# Fitting a nanobody to HypA

A histidine on a helix of the target, the hydrogenase maturation factor HypA from Planctomycetota, sits beside an accessible β-strand edge. The starting nanobody reaches both with its CDR2 loop. All structures and binding outcomes here come from computer prediction, with nothing measured at the bench.

Target: MHEVALVESLLQSVQEHIHDSGVTGQVRRVEVVIGRLSGVVPEAFRFAFEVLSPDVLGPGCELVIREIPAVCRCRQCGAVSELSEMILYCPRCQSDDVLIEGGRDLLLQSIELDEEAESGDPRPGEPD

Starting nanobody: QVQLQESGGGLVQAGGSLRLSCAASGRTFSLGEVGWFRQAPGKEREFVATVNLGSGIIVYADFVKGRFTLSRDNAKNMVYLQMNSLKPEDTAVYYCGALRKGSKRPRRNDMDYWGQGTQVTVSS

Computed backbone of the complex, before any changes:
């Protein structure tokens, strides 16, 4: 259920970006970045995408998932640590002078478009 | 008031790699989208890859098939195109194009600003 709602939002974002950019064509591939602390289960997300994307983007759209960790950058000791849970202190020196980056987000990274001859686009090689 | 300068083109053997650079100068804060286009002899200019400068979302043409990667360095107002696994059919003049924030684009190759182009030639 949670991943279904996230995929619906992703698909809407893809459609809006395509519309805003003025490009046309069938979406062939979508790349997302999933933070390891986001609460998103990649396999559930992929399953929801496979179920929902054909009706929205057409058949055959591939999903590429890239997982990233959250990172703690300590200003006290200079350590850069990957986090398995959300903490507000450096795991090395326990300083609270830290910057926590990444790992909590779900982001649309890129879209790959296929030009269809029947979509109304000029065929490759035709003059303007 | 925006100038675009491409560099990095040249002659390369099939299977090789090139990295194109686009330096933007002038009123670059007004830009909403930047990208790469190419024009082979006897063909119209075609879309290769664009990035929305607000969202960071990148759109690739299908013929790229993972071989090209667009990246950017916002601090330097640079946009790059890493081209790997080059084929003779990739031979073209490559252009950097940019679109102002809020501009509407009736066609995918309708940009507000263009660079002069850089030649990429892929030999077999």
């Amino acid at each position: 259920m949670h991943e279904v709602a996230l995929v619906e939002s992703l698909l809407q974002s893809v459609q809006e970006h395509i519309h805003d950019s003025g490009v046309t064509g069938q979406v062939r591939r979508v790349e997302v970045v999933i933070g390891r602390l986001s609460g998103v289960v990649p396999e559930a997300f992929r399953f929801a995408f496979e179920v929902l994307s054909p009706d929205v983007l057409g058949p055959g759209c591939e999903l590429v998932i890239r997982e990233i960790p959250a990172v703690c950058r300590c200003r006290q000791c200079g350590a850069v640590s990957e986090l398995s849970e959300m903490i507000l202190y450096c795991p090395r020196c326990q300083s609270d002078d830290v910057l926590i980056e990444g790992g909590r987000d779900l982001l649309l990274q890129s879209i790959e478009l296929d030009e269809e001859a029947e979509s109304g686009d000029p065929r490759p090689g035709e003059p303007d | 008031q925006v100038q675009l300068q491409e560099s990095g083109g040249g002659l390369v053997q099939a299977g090789g790699s090139l990295r194109l650079s686009c330096a933007a100068s002038g009123r670059t804060f007004s830009l909403g989208e930047v990208g790469w286009f190419r024009q082979a002899p006897g063909k119209e200019r075609e879309f290769v890859a664009t990035v929305n400068l607000g969202s960071g979302i990148i759109v690739y043409a299908d013929f790229v098939k993972g071989r090209f990667t667009l990246s950017r360095d916002n601090a330097k107002n640079m946009v790059y195109l890493q081209m790997n696994s080059l084929k003779p059919e990739d031979t073209a003049v490559y252009y950097c194009g940019a679109l102002r924030k809020g501009s509407k684009r009736p066609r995918r190759n309708d940009m507000d600003y263009w660079g002069q182009g850089t030649q990429v030639t892929v030999s077999s």

Numbering is sequential along each chain. Every replacement is in the binder, and each trial modifies the best design so far, called the parent.

## Trial 1

Problem: Does Ile57→His/Ile58→Asn improve recognition of the target?

Solution: No, predicted recognition worsens greatly. In the parent, Ile57 packs against target His17, Leu108 and Ile111, while Ile58 pairs its backbone with target Gln109 and Ile111. The variant has no reliable pose, perhaps because polar side chains suit this greasy patch poorly.

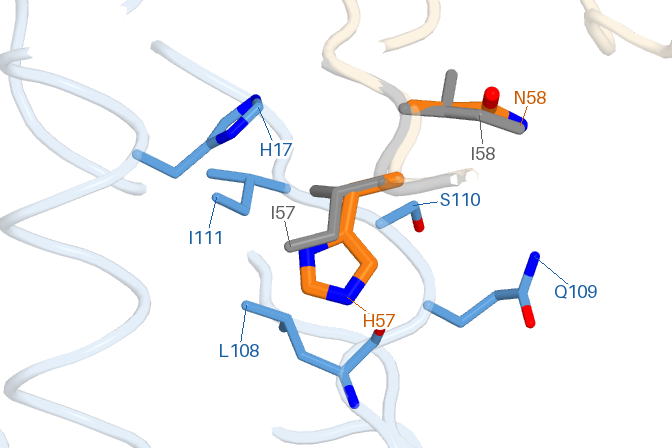
Ile57→His/Ile58→Asn on the parent's pose, with old side chains gray, new ones orange, and target residues, including His17, Leu108 and Ile111, blue. Only one of the repeated predictions is pictured each time, with dashes for its possible hydrogen bonds; a bond that most other predictions lack is treated as absent in the text.

## Trial 2

Problem: What is the verdict on Asn52→Trp/Val59→Pro?

Solution: Strongly detrimental, by prediction. Asn52 rests on target His17, and Val59 on target Ile111 and Leu113. The variant cannot be placed confidently. Tryptophan may crowd the helix, or proline may distort the binder's pairing strand.

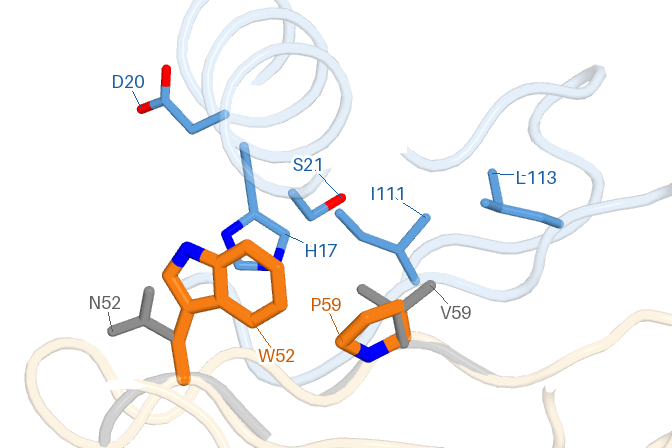
Asn52→Trp/Val59→Pro on the parent's pose, near target His17, Ile111 and Leu113.

## Trial 3

Problem: Would Ile57→Ala/Val59→Pro be expected to raise or lower binding?

Solution: Lower it sharply, most likely. Both original side chains cover target Ile111, and no dependable pose remains without them. Alanine offers less nonpolar surface and proline lacks a backbone NH, so either could be responsible.

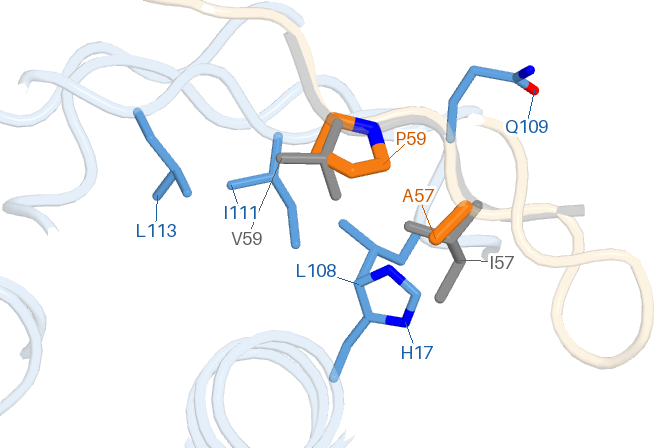
Ile57→Ala/Val59→Pro on the parent's pose, near target Leu108, Ile111 and Leu113.

## Trial 4

Problem: With Arg105→Met/Arg108→Lys, does binding drop?

Solution: Yes, modelled binding drops. In CDR3, Arg105 hydrogen-bonds to the backbone of target Ser21, and Arg108 forms a salt bridge with target Glu115. The variant's pose is uncertain. Methionine cannot donate that hydrogen bond, and lysine keeps the charge but has less reach.

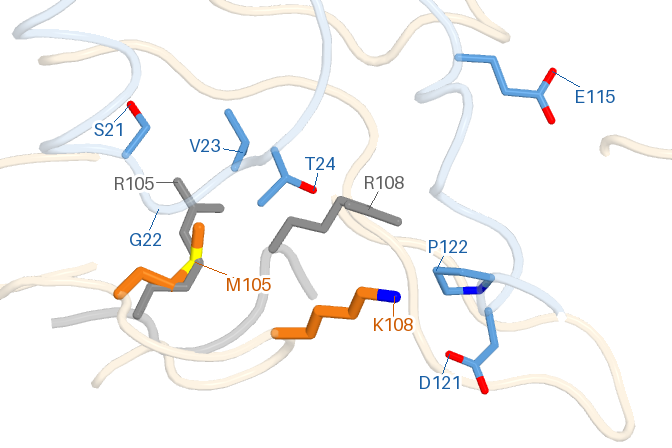
Arg105→Met/Arg108→Lys near target Ser21, Val23 and Glu115.

## Trial 5

Problem: Is the Val59→Leu variant a stronger binder?

Solution: Yes, it is predicted to be stronger. Valine touches target Ile111 and Leu113, whereas leucine touches Ile111 and His17. The longer side chain seems to bridge strand and helix in this pose. This variant becomes the parent.

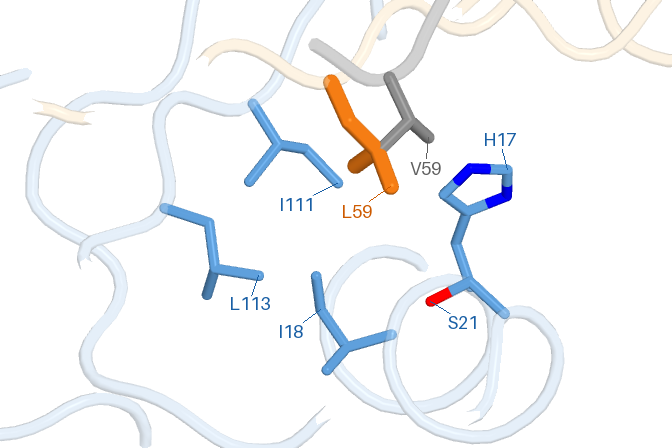
Val59→Leu near target His17, Ile111 and Leu113.

## Trial 6

Problem: What is the binding outcome of Ser55→Asn/Asp110→Glu?

Solution: Essentially unchanged binding, as computed. Binder position 55 only grazes target His17 with either side chain. Asp110 has no lasting contact, and glutamate merely brushes target Arg123. The parent stays.

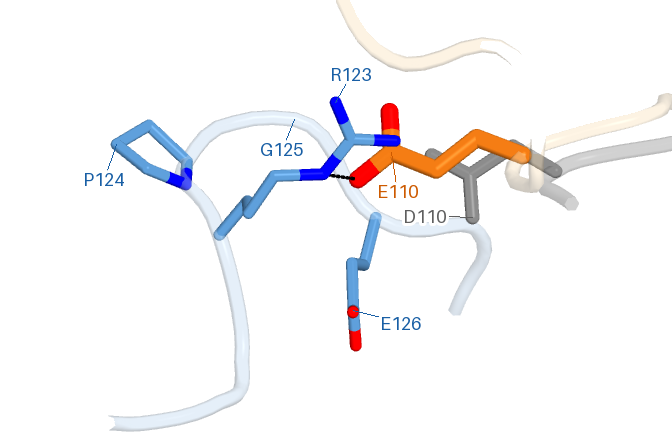
Asp110→Glu near target Arg123 and Pro124.

## Trial 7

Problem: Does Glu33→Asn/Asp110→Asn improve recognition of the target?

Solution: Yes, predicted recognition improves greatly. Neither acid has a stable contact in the parent. Asn33, in CDR1, now hydrogen-bonds to the backbone of target Asp20 and packs against Ser21, while Asn110 stays unengaged.

The pose shifts, bringing framework Phe37 and Phe47 onto target Val23, and Phe47 onto Leu113 too. Binder Ile57, Leu59 and Tyr60 give up packing against target Ile111, His17 and Glu112, respectively. Shedding negative charge may ease the approach to this acidic site, though neither replacement is tested alone. Both carry forward.

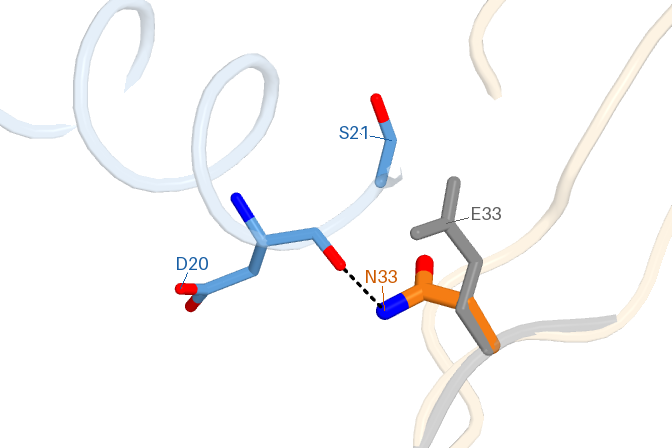
Glu33→Asn near target Asp20 and Ser21, with the old binder laid onto the new pose.

## Trial 8

Problem: What is the verdict on Thr50→Ser/Leu59→Asp?

Solution: Highly detrimental, in the model. Thr50 only skims target Ser21 and Val23, but Leu59 nestles among target Ile18, Ile111 and Leu113. No trustworthy pose emerges. Burying a charge in that hydrophobic cluster is the likelier cause.

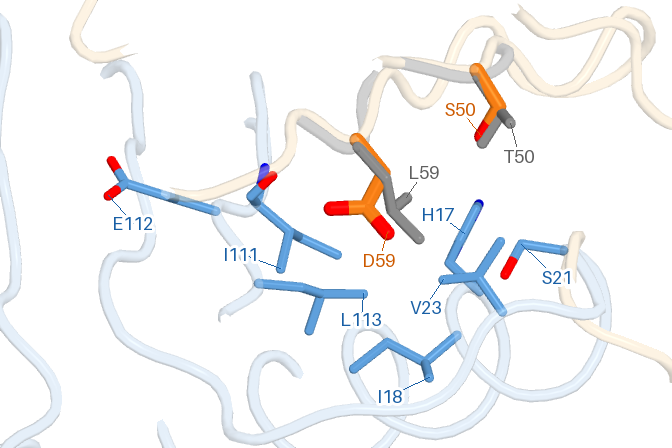
Thr50→Ser/Leu59→Asp on the parent's pose, near target Ile18, Ser21, Ile111 and Leu113.

## Trial 9

Problem: Would Ile57→His/Asn109→Thr be expected to raise or lower binding?

Solution: Lower it considerably, most likely. Ile57 lies against target His17 and Leu108. Asn109 hydrogen-bonds to target Glu115 and pairs backbones with Gly22. The variant finds no convincing pose. Histidine at binder position 57 again accompanies a loss, but threonine may share the blame.

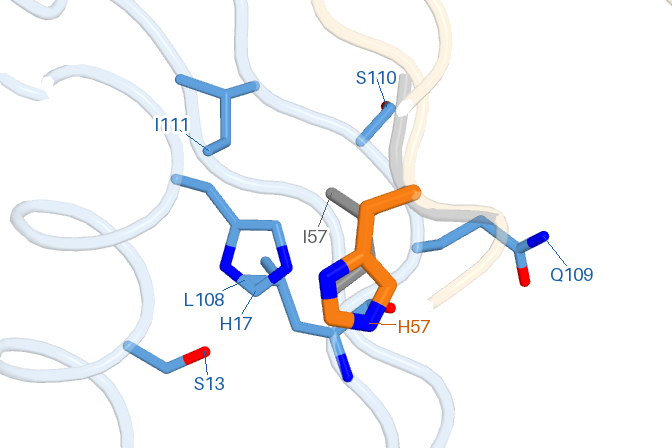
Ile57→His on the parent's pose, near target His17 and Leu108.

## Trial 10

Problem: With Ile58→Thr, does binding drop?

Solution: No, predicted binding holds steady. Both residues bond to target Ile111 through the backbone, which suggests that isoleucine's side chain adds little here. The parent is retained.

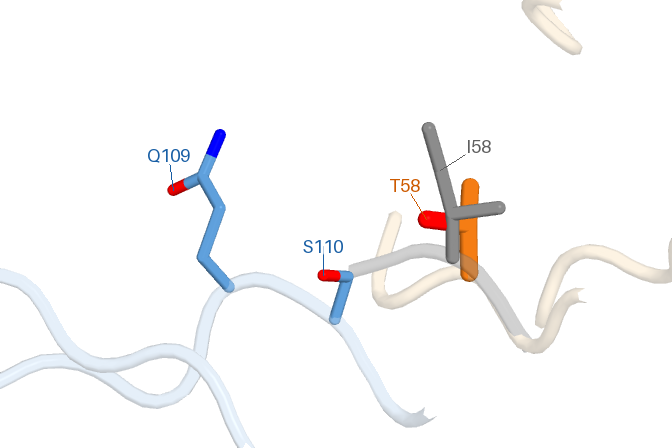
Ile58→Thr near target Gln109 and Ser110.

## Trial 11

Problem: Is the Ile58→Pro/Leu59→Val variant a stronger binder?

Solution: Yes, stronger by prediction. Pro58 keeps the backbone bond to target Ile111, which needs only its carbonyl, and adds packing against target Ser110. Val59 touches the same residues as leucine, target Ile18, Ile111 and Leu113, and binder Thr50 settles onto target Ser21.

Proline may stiffen the loop, and valine may suffice in the pose adopted since trial 7, but their contributions cannot be separated. Both enter the parent.

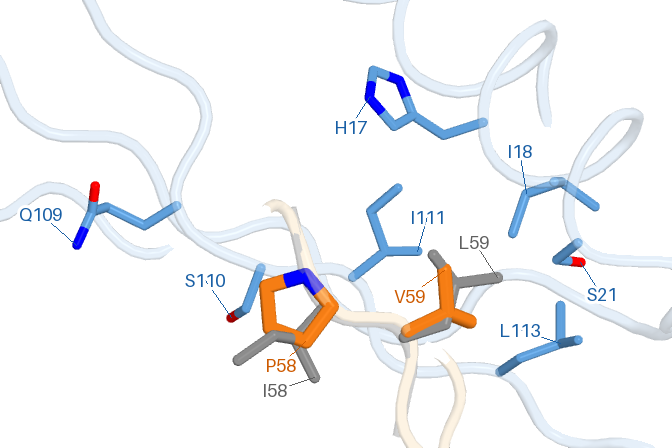
Ile58→Pro/Leu59→Val near target Ile18, Ser110, Ile111 and Leu113.

## Trial 12

Problem: What is the binding outcome of Pro58→Lys/Leu99→Glu?

Solution: Severely impaired binding, as modelled. Lys58 gains a backbone bond to target Gln109 but loses the packing on Ser110. Glu99, like leucine, grazes target Asp20 and may be repelled by it. The pose moves, and binder Asn33, Phe37 and Phe47 lose packing against target Ser21, Val23 and Leu113, respectively.

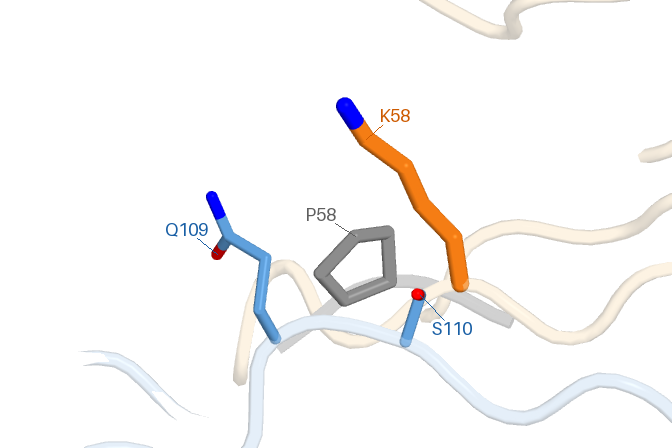
Pro58→Lys near target Gln109 and Ser110.

## Trial 13

Problem: Does Pro58→Tyr/Arg107→Gly improve recognition of the target?

Solution: No, computed recognition worsens. Tyr58 also trades packing on target Ser110 for a backbone bond to Gln109. Gly107 bonds to the backbone of target Gly22, which arginine only brushes. Binder Leu99 and Met111 gain packing on target Ser21 and Gly22, but Val59 leaves target Ile18. With gains and losses mixed, the contacts give no clear explanation.

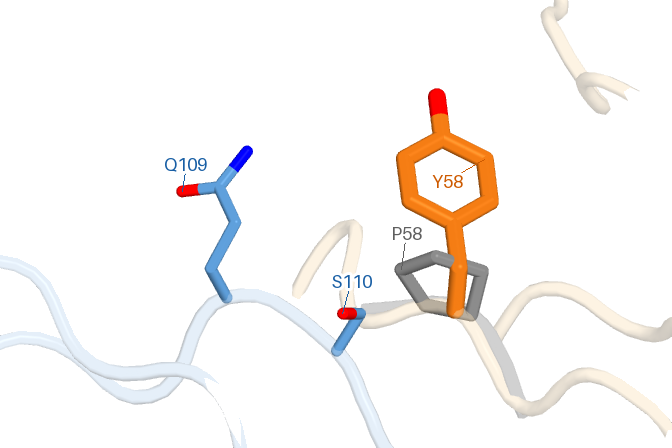
Pro58→Tyr near target Gln109 and Ser110.

## Trial 14

Problem: What is the verdict on Asn52→Asp/Leu99→Glu?

Solution: It is predicted to be very detrimental. Asp52 loses asparagine's hold on target His17, and Glu99 has no lasting contact. The binder shifts, forming other contacts but pulling Phe37, Thr50 and Pro58 off target Val23, Ser21 and Ser110. Added negative charge near target Asp20 is a plausible cause.

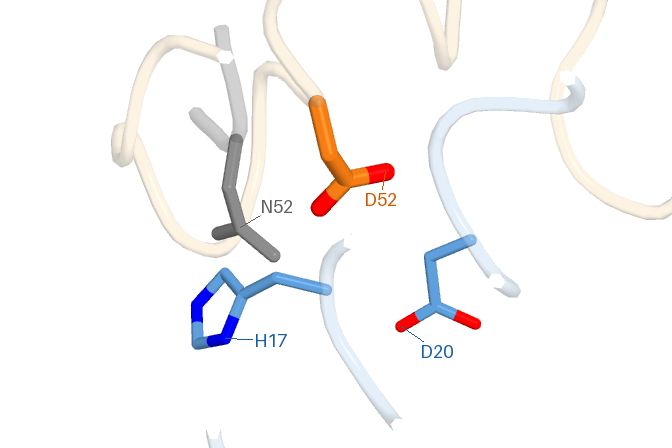
Asn52→Asp near target His17 and Asp20.

## Trial 15

Problem: Would Asn33→Ala/Ser55→Asn be expected to raise or lower binding?

Solution: Lower it a great deal, most likely. Alanine scarcely reaches target Ser21, where Asn33 packs. Asn55 keeps serine's hydrogen bond to target His17 and adds packing, yet binder Thr50, Asn52 and Val59 lose packing on the helix. Since Asn55 is tolerated in trial 6, albeit in an earlier pose, alanine is the stronger suspect.

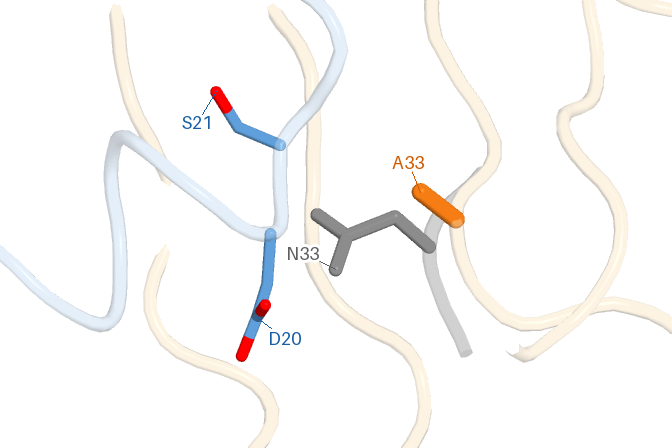
Asn33→Ala near target Asp20 and Ser21.

## Trial 16

Problem: With Arg107→Tyr, does binding drop?

Solution: No, it is expected to hold steady. Arginine lightly touches target Gly22 and Thr24, and tyrosine only Thr24. This peripheral position seems not to need its charge. The parent stays.

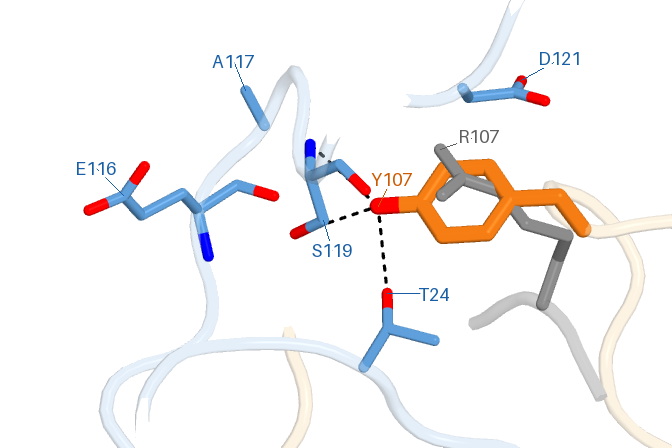
Arg107→Tyr near target Thr24 and Glu116, with the old binder laid onto the new pose.

## Trial 17

Problem: Is the Thr50→Tyr/Pro106→Asn variant a stronger binder?

Solution: No, it is predicted to be much weaker. Thr50 packs on target Ser21. Tyr50 does too, adding Val23 and hydrogen bonds to Ser21 and the His17 backbone, but binder Asn33 loses its packing on Ser21. Position 106 stays out of contact. Despite the extra bonds, the ring may crowd Asn33, or losing proline may loosen CDR3.

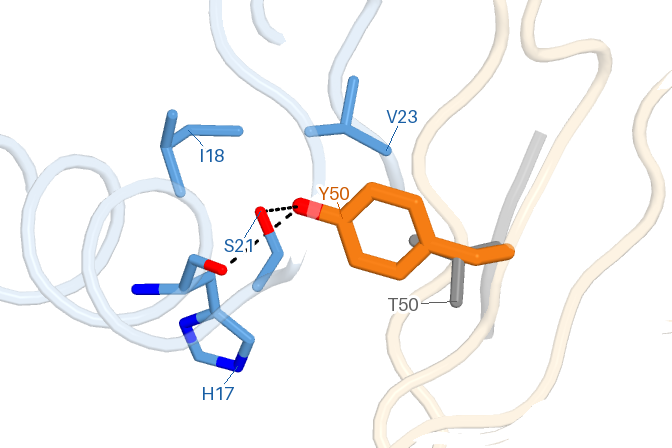
Thr50→Tyr near target His17, Ser21 and Val23.

## What the target wants

The best design comes from trial 11 and is predicted to bind far better than the start, with a confidently modelled interface. It carries Glu33→Asn/Ile58→Pro/Asp110→Asn, with valine restored at position 59.

Final nanobody: QVQLQESGGGLVQAGGSLRLSCAASGRTFSLGNVGWFRQAPGKEREFVATVNLGSGIPVYADFVKGRFTLSRDNAKNMVYLQMNSLKPEDTAVYYCGALRKGSKRPRRNNMDYWGQGTQVTVSS

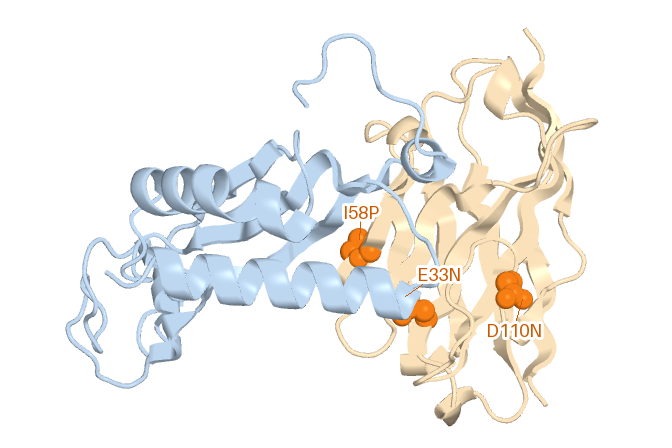
The final complex, with the target pale blue, the binder pale orange, and side chains that differ from the start as orange spheres.

The predictions favor backbone pairing from binder Pro58, Tyr60 and Asp62 to target Ile111 and Leu113. Around it they favor hydrophobic side chains: Ile57 against target His17 and Leu108, valine or leucine at 59 among target Ile18, Ile111 and Leu113, and Phe37 and Phe47 over target Val23.

Along the helix, they favor compact, neutral polar groups: binder Asn33 and Thr50 at target Ser21, and Asn52 and Ser55 at target His17. Binder position 107 has some latitude.

They disfavor designs with acids at binder positions 33, 52, 59 or 99, bulky rings at 50 or 52, histidine or alanine at 57, or proline at 59. These warnings come from paired replacements, so individual blame remains an inference.